Side-chain recognition of ribosomal protein uS8 by an antibody Fv

Target, bacterial small ribosomal subunit protein uS8: MTSDLIADMLTRLRNAARAGHESTEVRINNTCEKILNILKTEGFIEGFVVYKSESTRMAKVEMRYHLSQPAFSAIERVSKPGRRIYLPWKEIRPTRNNMGLSIFSTPKGVLSEKEAKFQHVGGEFLCRVY

Starting Fv: VH: QVQLVQSGAEVKKPGASVKVSCKAFGYTFTSSKIHWVRQAPGQGLEWVGWIRPDSGNTNYAQKFQGRVTMTRDTSISTAYMELSRLRSDDTAVYYCARSFIPSLGFDIWGQGTMVTVSS VL: DIQMTQSPSSVSASVGDRVTIACRASESIRALLNWYQQRPGKAPQLLIYAASSLQSGVPSRFSGSGSGTDFTLTINSLQPEDFATYYCQQGYKSRLTFGGGTKLEIK

Predicted starting complex, target first:
Amino acid sequence: MTSDLIADMLTRLRNAARAGHESTEVRINNTCEKILNILKTEGFIEGFVVYKSESTRMAKVEMRYHLSQPAFSAIERVSKPGRRIYLPWKEIRPTRNNMGLSIFSTPKGVLSEKEAKFQHVGGEFLCRVY
Amino acid sequence: QVQLVQSGAEVKKPGASVKVSCKAFGYTFTSSKIHWVRQAPGQGLEWVGWIRPDSGNTNYAQKFQGRVTMTRDTSISTAYMELSRLRSDDTAVYYCARSFIPSLGFDIWGQGTMVTVSS
Amino acid sequence: DIQMTQSPSSVSASVGDRVTIACRASESIRALLNWYQQRPGKAPQLLIYAASSLQSGVPSRFSGSGSGTDFTLTINSLQPEDFATYYCQQGYKSRLTFGGGTKLEIK
Repeated sequence: MTSDLIADMLTRLRNAARAGHESTEVRINNTCEKILNILKTEGFIEGFVVYKSESTRMAKVEMRYHLSQPAFSAIERVSKPGRRIYLPWKEIRPTRNNMGLSIFSTPKGVLSEKEAKFQHVGGEFLCRVY
Repeated sequence: QVQLVQSGAEVKKPGASVKVSCKAFGYTFTSSKIHWVRQAPGQGLEWVGWIRPDSGNTNYAQKFQGRVTMTRDTSISTAYMELSRLRSDDTAVYYCARSFIPSLGFDIWGQGTMVTVSS
Repeated sequence: DIQMTQSPSSVSASVGDRVTIACRASESIRALLNWYQQRPGKAPQLLIYAASSLQSGVPSRFSGSGSGTDFTLTINSLQPEDFATYYCQQGYKSRLTFGGGTKLEIK
């Protein structure tokens, strides 16, 4: 069992995009699934389906490409176990002049930077996509 | 509301080509793949291929490789399937269907287009 | 390509019966199997996705199960509108394939 499922998921997404794969399978928890929903809503992936494999919760993620280019050029784990990064809502900045996406774990749930700022909540800076 | 509407029935001779259209209504055409599935009279469903409307990228079943061409016109939210060098065993109803991702199935189907190939 | 085998090819049953239809894949498709119902003269309709998830608006008498290579569709307490042909379809590989279909006929 990996100690950071979010990091593992992001690495697999990055590798699939780099390789031009149509899809990739990732192990997920509730937070991973919420991140995937935001990525889908923001157009960075086509979507995903959750299933179980040998008692492990999995997702098959369908990668998104435009003109043979992945929908994201980078996907980065920000806060890590042992080196957590928290931001108050007033310090949240637009990612790449609103060309990308930052995702936070907040008291009001897992939110994009825009939604966290709109709801005036800060939290743990989970990842960044652009 | 959300629907796919296909062009009308076609009668063709062996060796000809047919182009079937599929117009999308009620959703963002470029947000999902369009699949084509055919069904010969009294027979099962046979996947022909898909097109991504945003990129124009396609994937065809091996059986149809070299005979099928899928295209789209995003300005009128319409997908097309053209099948060339028709044979009598291409007689079938041709459906278009939407999927956001293949693993979630085809949630919206067109009404079907009967293509009859006879001499 | 992944071969999908349905059994039986047809079944006769009465209203109120419980019917089970099988679908087998030639290699593991995880749980990424879809089921469709096709009434005579109509386009197919999605019943079940991801092996066991009911599509919106589908009656609870329909259920699906299985993973890996072996899957079943079960119809509890058969209704007159359920007499149709049922197809399984794998959604695991990009070149999609359907099973041969199972025709459910009234006895």

The site lies mainly on the target's strands, where G47, F48, V49 and Y51 offer a largely nonpolar surface among the charged E25, E46, K60 and E62. Target loops contribute E22 and R64. Binder residues are labelled heavy or light, and numbering is sequential along each chain.

All structures and binding outcomes here are predicted rather than measured. Each mutant is built from and compared with the best design so far, initially the starting Fv, and its substitutions carry forward only where stated.

1. Heavy R52Y replaces a salt bridge partner of target E46, and light Y92I replaces a ring hydrogen-bonded to target E25. The predicted effect on binding is strongly unfavorable. No reliable complex emerges, but losing polar contacts to both glutamates may be responsible.

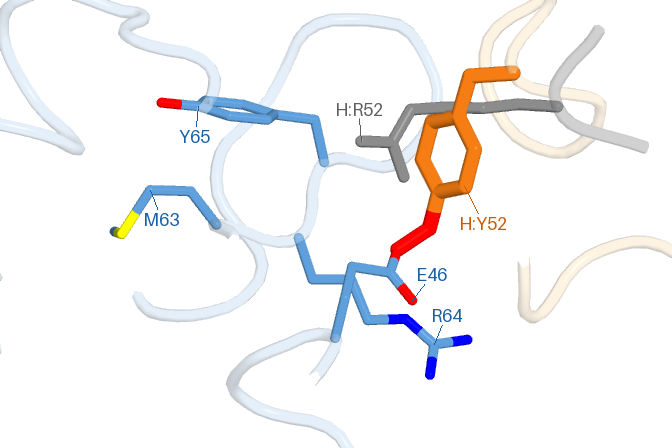
Heavy R52Y is shown with the old side chain in gray, the new one in orange, and target E46, M63, R64 and Y65 in blue. Each close-up shows one of several predicted models, with close polar atoms joined by dashes; the description keeps to bonds found in a majority of the models.

2. Heavy I101G removes a side chain lying against target E46, G47, F48 and E62, while light S94R alters one that grazes target E22. The modelled binder appears to bind much less tightly. Its placement is uncertain, though glycine plausibly leaves the nonpolar patch uncovered.

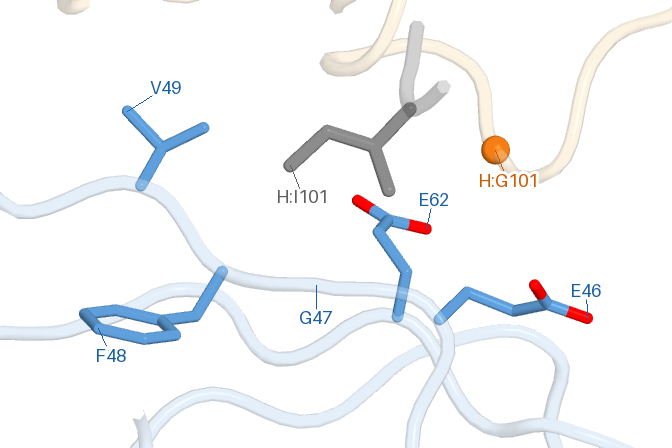
Heavy I101G is shown with target E46, G47, F48, V49 and E62.

3. Heavy W50Y changes a marginal contact with target E22, and light Y92H changes the ring beside target E25. The computed outcome is a decline in binding. Both rings shrink, but without a dependable structure the cause stays open.

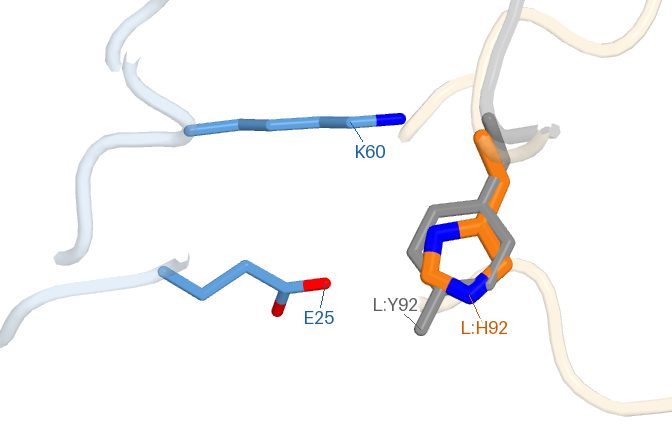
Light Y92H appears beside target E25 and K60.

4. Heavy I101V shortens the side chain over target G47 and F48, and heavy S103I enlarges one touching target V49. The prediction is unfavorable. The geometry is unresolved; lost coverage or added crowding could each contribute.

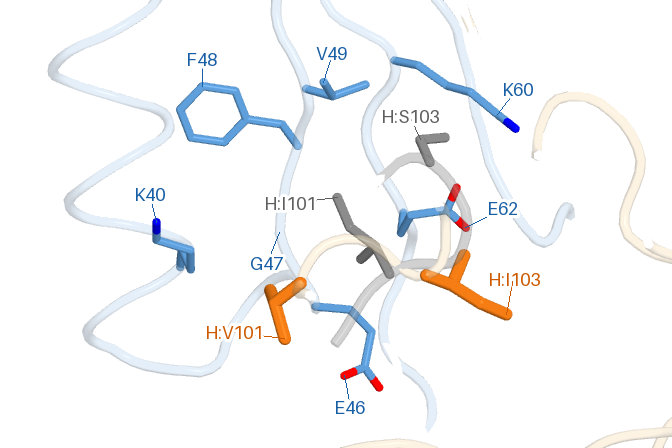
Heavy S103I and I101V are overlaid on the earlier pose, near target F48, V49 and K60.

5. Heavy S31R changes a residue with no lasting target contact, and heavy I101K puts a charge where isoleucine meets target G47 and F48. The binder is expected to hold far less tightly. No clear pose results, perhaps because lysine's charge is costly to bury.

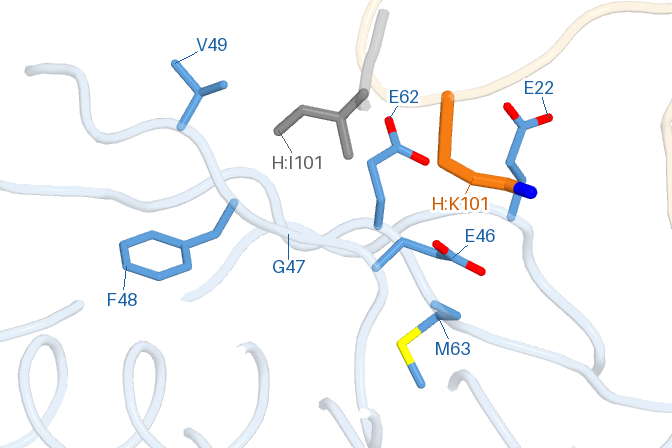
Heavy I101K is drawn with target G47, F48, V49 and E62.

6. Heavy D54F removes a negative charge near target E46, and light L32F enlarges a residue touching target V49, Y51 and K60. Predicted binding declines. The mutant cannot be placed reliably, and any relief of repulsion seems outweighed by one or both new rings.

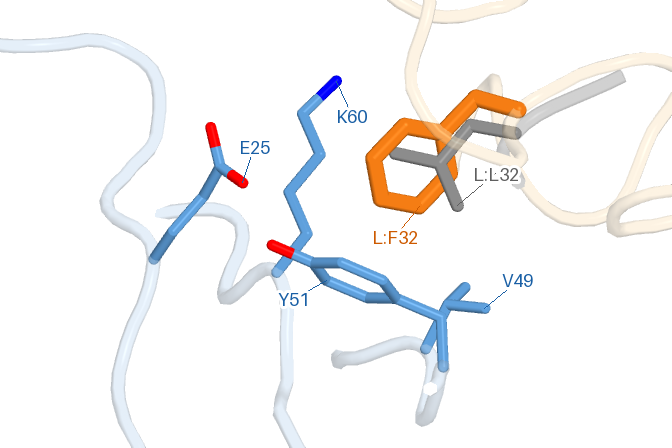
Light L32F appears with target E25, V49, Y51 and K60.

7. Heavy S103M lengthens a contact with target V49, and light Y92E replaces the hydrogen-bond partner of target E25. The computed effect is strongly unfavorable. With no trustworthy pose, methionine's bulk and repulsion between glutamates remain possible causes.

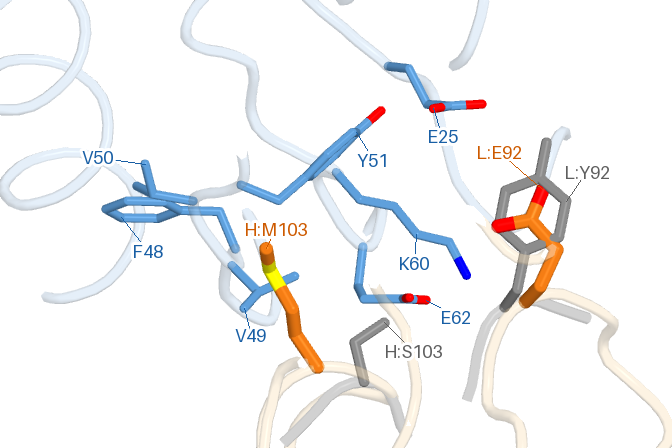
Heavy S103M and light Y92E are overlaid on the earlier pose, near target E25, V49 and K60.

8. Heavy I101L shifts the branch of the side chain over target G47 and F48, and light A50W enlarges a residue just reaching target V49. The modelled binder appears to bind much less tightly. No settled complex is found; tryptophan, much the larger change, is the likelier cause.

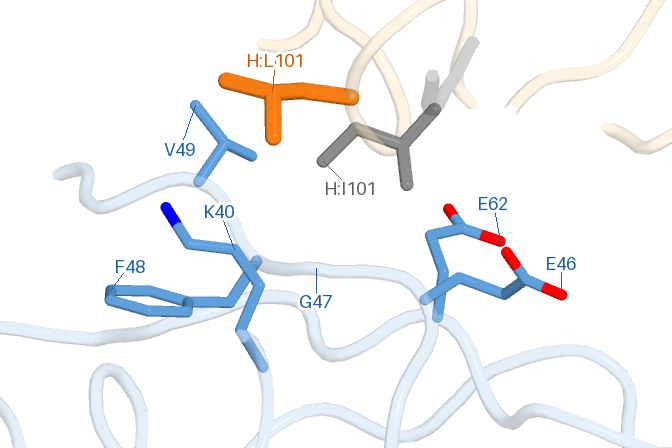
Heavy I101L is overlaid on the earlier pose, near target G47, F48, V49 and E62.

9. Heavy D54E lengthens the acid near target E46, and light R30K replaces an arginine that pairs with target E25 and touches Y51. Predicted binding is essentially unchanged. Light K30 keeps both contacts, while heavy E54 hydrogen-bonds to target H66 but stays near E46. Conserving both charges probably preserves the balance.

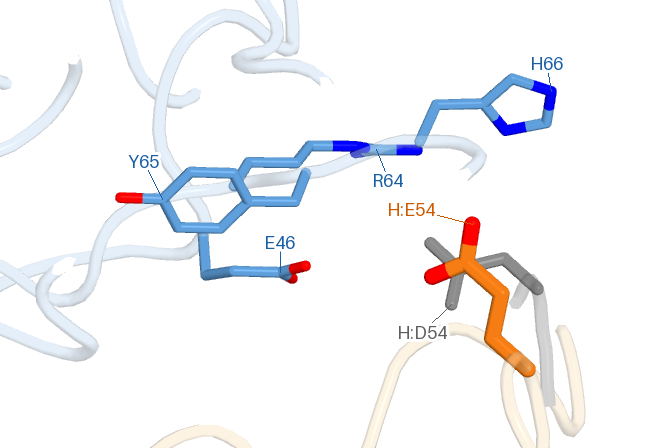
Heavy D54E is shown with target E46, R64, Y65 and H66.

10. Heavy R52H replaces the salt bridge partner of target E46, and heavy I101L reshapes the contact with target E46, G47, F48 and E62. The prediction is favorable, and both substitutions carry forward. Heavy H52 hydrogen-bonds to target E46, while heavy L101 keeps the old contacts and adds target V49. Broader nonpolar coverage may help, although neither substitution is tested alone.

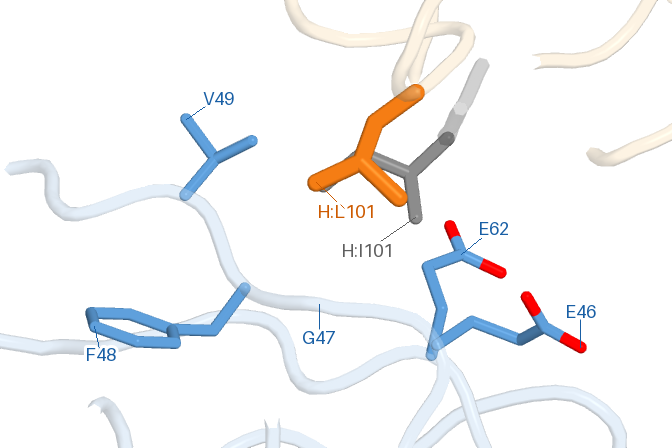
Heavy I101L appears with target E46, G47, F48, V49 and E62.

11. Heavy S103E changes the serine against target V49, and light R30V replaces the arginine contacting target E25 and Y51. The binder is expected to bind far less tightly. Its position is undetermined, but a larger, acidic side chain near target E62 could fit poorly, and valine may add to the loss.

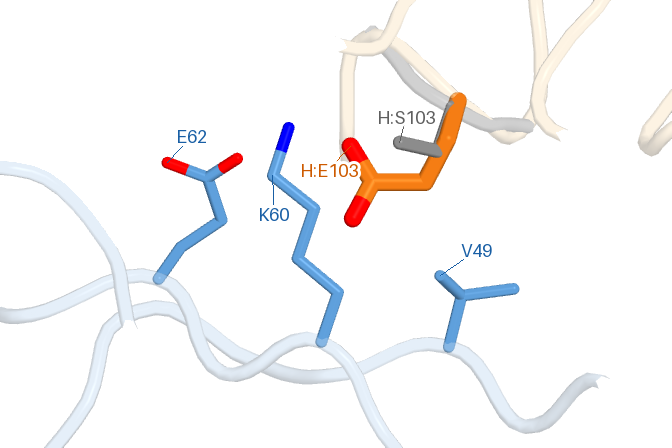
Heavy S103E is drawn with target V49, K60 and E62.

12. Heavy K33R and light A50I change residues that lack steady target contacts in the best design so far. The computed outcome is a large improvement, and both carry forward. Light I50 now rests against target V49, plausibly filling a gap with nonpolar surface. Heavy R33 makes no lasting contact, though an indirect contribution cannot be excluded.

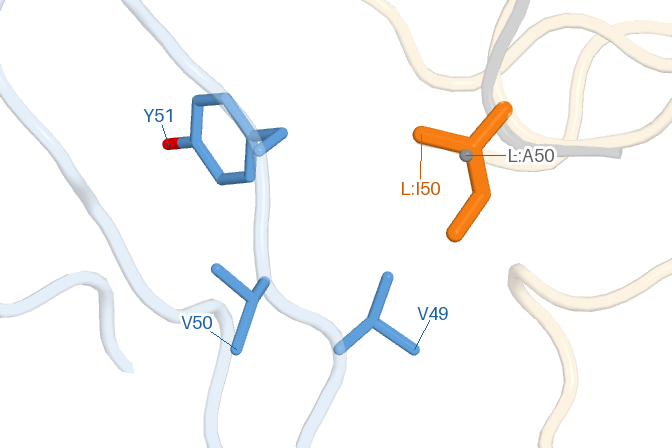
Light A50I is shown with target V49, V50 and Y51.

13. Light A31D alters a residue skimming target Y51 and K52, and light I50T replaces the isoleucine against target V49. The predicted effect is unfavorable. Light D31 meets target Y51 as light L32 loses it, and light T50 scarcely reaches target V49. Trading nonpolar contact for polar groups probably accounts for the decline.

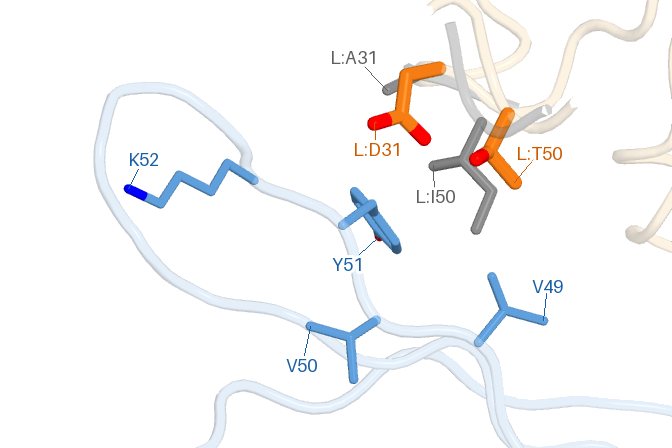
Light A31D and I50T appear with target V49, Y51 and K52.

14. Heavy H52K replaces the hydrogen-bond partner of target E46, and light I50L reshapes the contact with target V49. The modelled binder appears to bind about as tightly. Lysine forms a salt bridge with target E46 and leucine still meets V49, though heavy L101 loses that valine. Both replacements seem to fill their predecessors' roles.

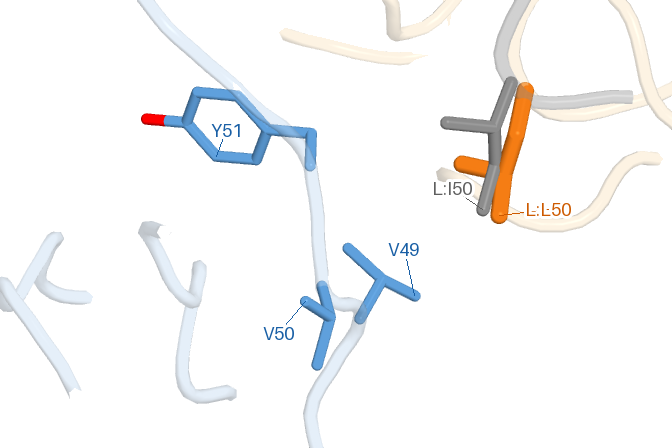
Light I50L is drawn with target V49, V50 and Y51.

15. Light R30E reverses the charge paired with target E25, and light Y92W removes the hydroxyl beside that same acid. Predicted binding shows no real change. Light E30 retains target Y51 and hydrogen-bonds to target S53. Light W92 lies against target E25, Y51 and K60, keeping the backbone hydrogen bond to K60. These contacts may offset the lost bonds to target E25 and the withdrawal of heavy L101 and S103 from target V49.

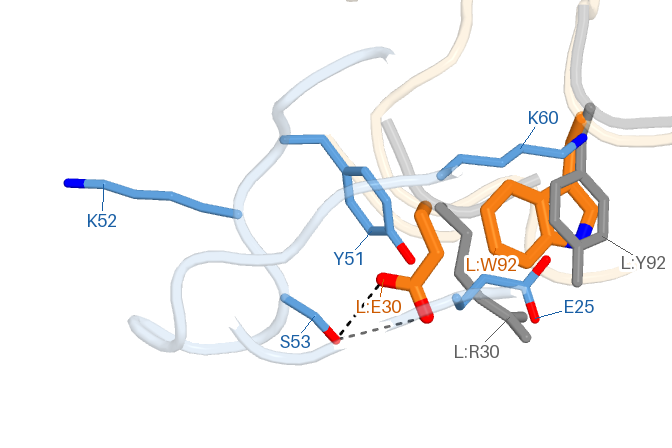
Light Y92W and R30E are shown with target E25, Y51, S53 and K60.

16. Light R30V removes the salt bridge to target E25, and light L32Y enlarges a residue touching target Y51. The prediction is strongly unfavorable. Light V30 keeps target Y51, while light Y32 meets target K60 and takes over the hydrogen bond to E25 from light Y92. Light G91 and S94 gain hydrogen bonds to target K60 and E22, respectively, so the contacts do not readily explain the loss.

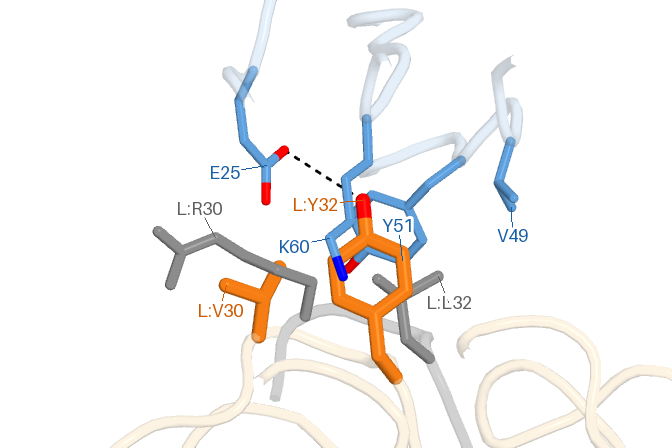
Light L32Y and R30V appear with target E25, V49, Y51 and K60.

17. Heavy S103L replaces a serine that touches target V49 and hydrogen-bonds to K60, and light R30K changes the partner of target E25 and Y51. The binder is expected to bind much less tightly. Light K30 keeps both contacts, and heavy L103 meets target V49, K60 and E62 without the hydrogen bond. New links from heavy R33 to target E62 and light S94 to target E22 do not compensate. Since mutant 9 tolerates light K30, leucine between charged groups is the likelier cause.

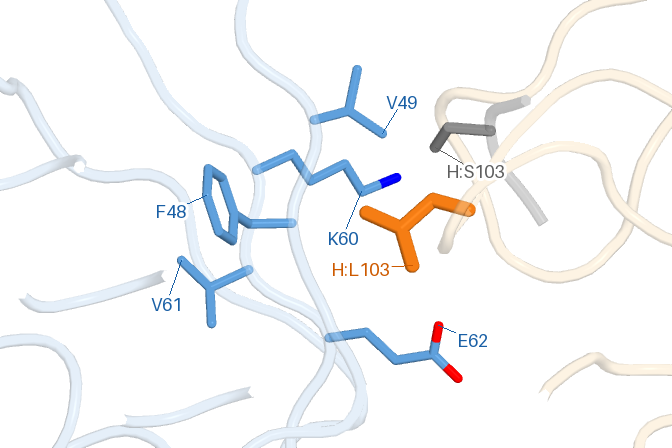
Heavy S103L is drawn with target V49, K60 and E62.

The best design overall is mutant 12, carrying heavy K33R, R52H and I101L with light A50I: VH: QVQLVQSGAEVKKPGASVKVSCKAFGYTFTSSRIHWVRQAPGQGLEWVGWIHPDSGNTNYAQKFQGRVTMTRDTSISTAYMELSRLRSDDTAVYYCARSFLPSLGFDIWGQGTMVTVSS VL: DIQMTQSPSSVSASVGDRVTIACRASESIRALLNWYQQRPGKAPQLLIYIASSLQSGVPSRFSGSGSGTDFTLTINSLQPEDFATYYCQQGYKSRLTFGGGTKLEIK

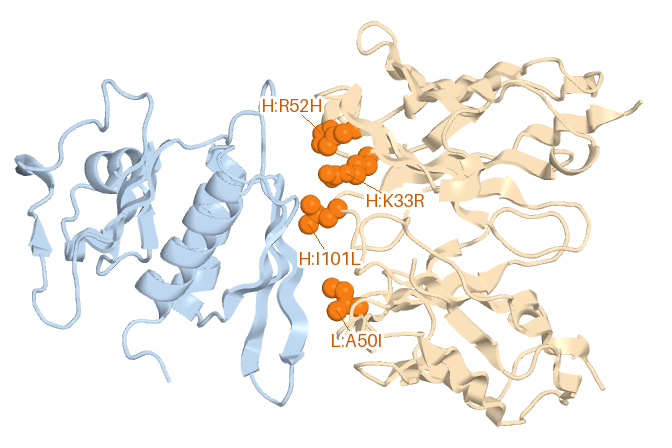
The final complex shows the target in pale blue, the binder in pale orange, and the side chains changed from the start as orange spheres.

This design is predicted to bind far better than the starting Fv, with moderate confidence in its interface. Because substitutions come in pairs, preferences at single positions remain inferences.

The predictions favor medium-sized aliphatic side chains around target G47, F48 and V49: leucine at heavy 101 and isoleucine or leucine at light 50, supported by heavy L104. Nearby, heavy P102 meets target E62 and light L32 covers target Y51. Among polar contacts, they favor histidine or lysine at heavy 52 for target E46, an acid at heavy 54, which pairs with target R64 in the final model, and the small heavy S103 for target K60. Target E25 is served by light R30 and Y92, although glutamate and tryptophan together do comparably.

The predictions discourage enlarging heavy 103, shrinking or charging heavy 101, and placing tryptophan or threonine at light 50. Valine at light 30, aromatic rings at light 32 and loss of the large ring at light 92 likewise appear only in mutants predicted to bind more weakly.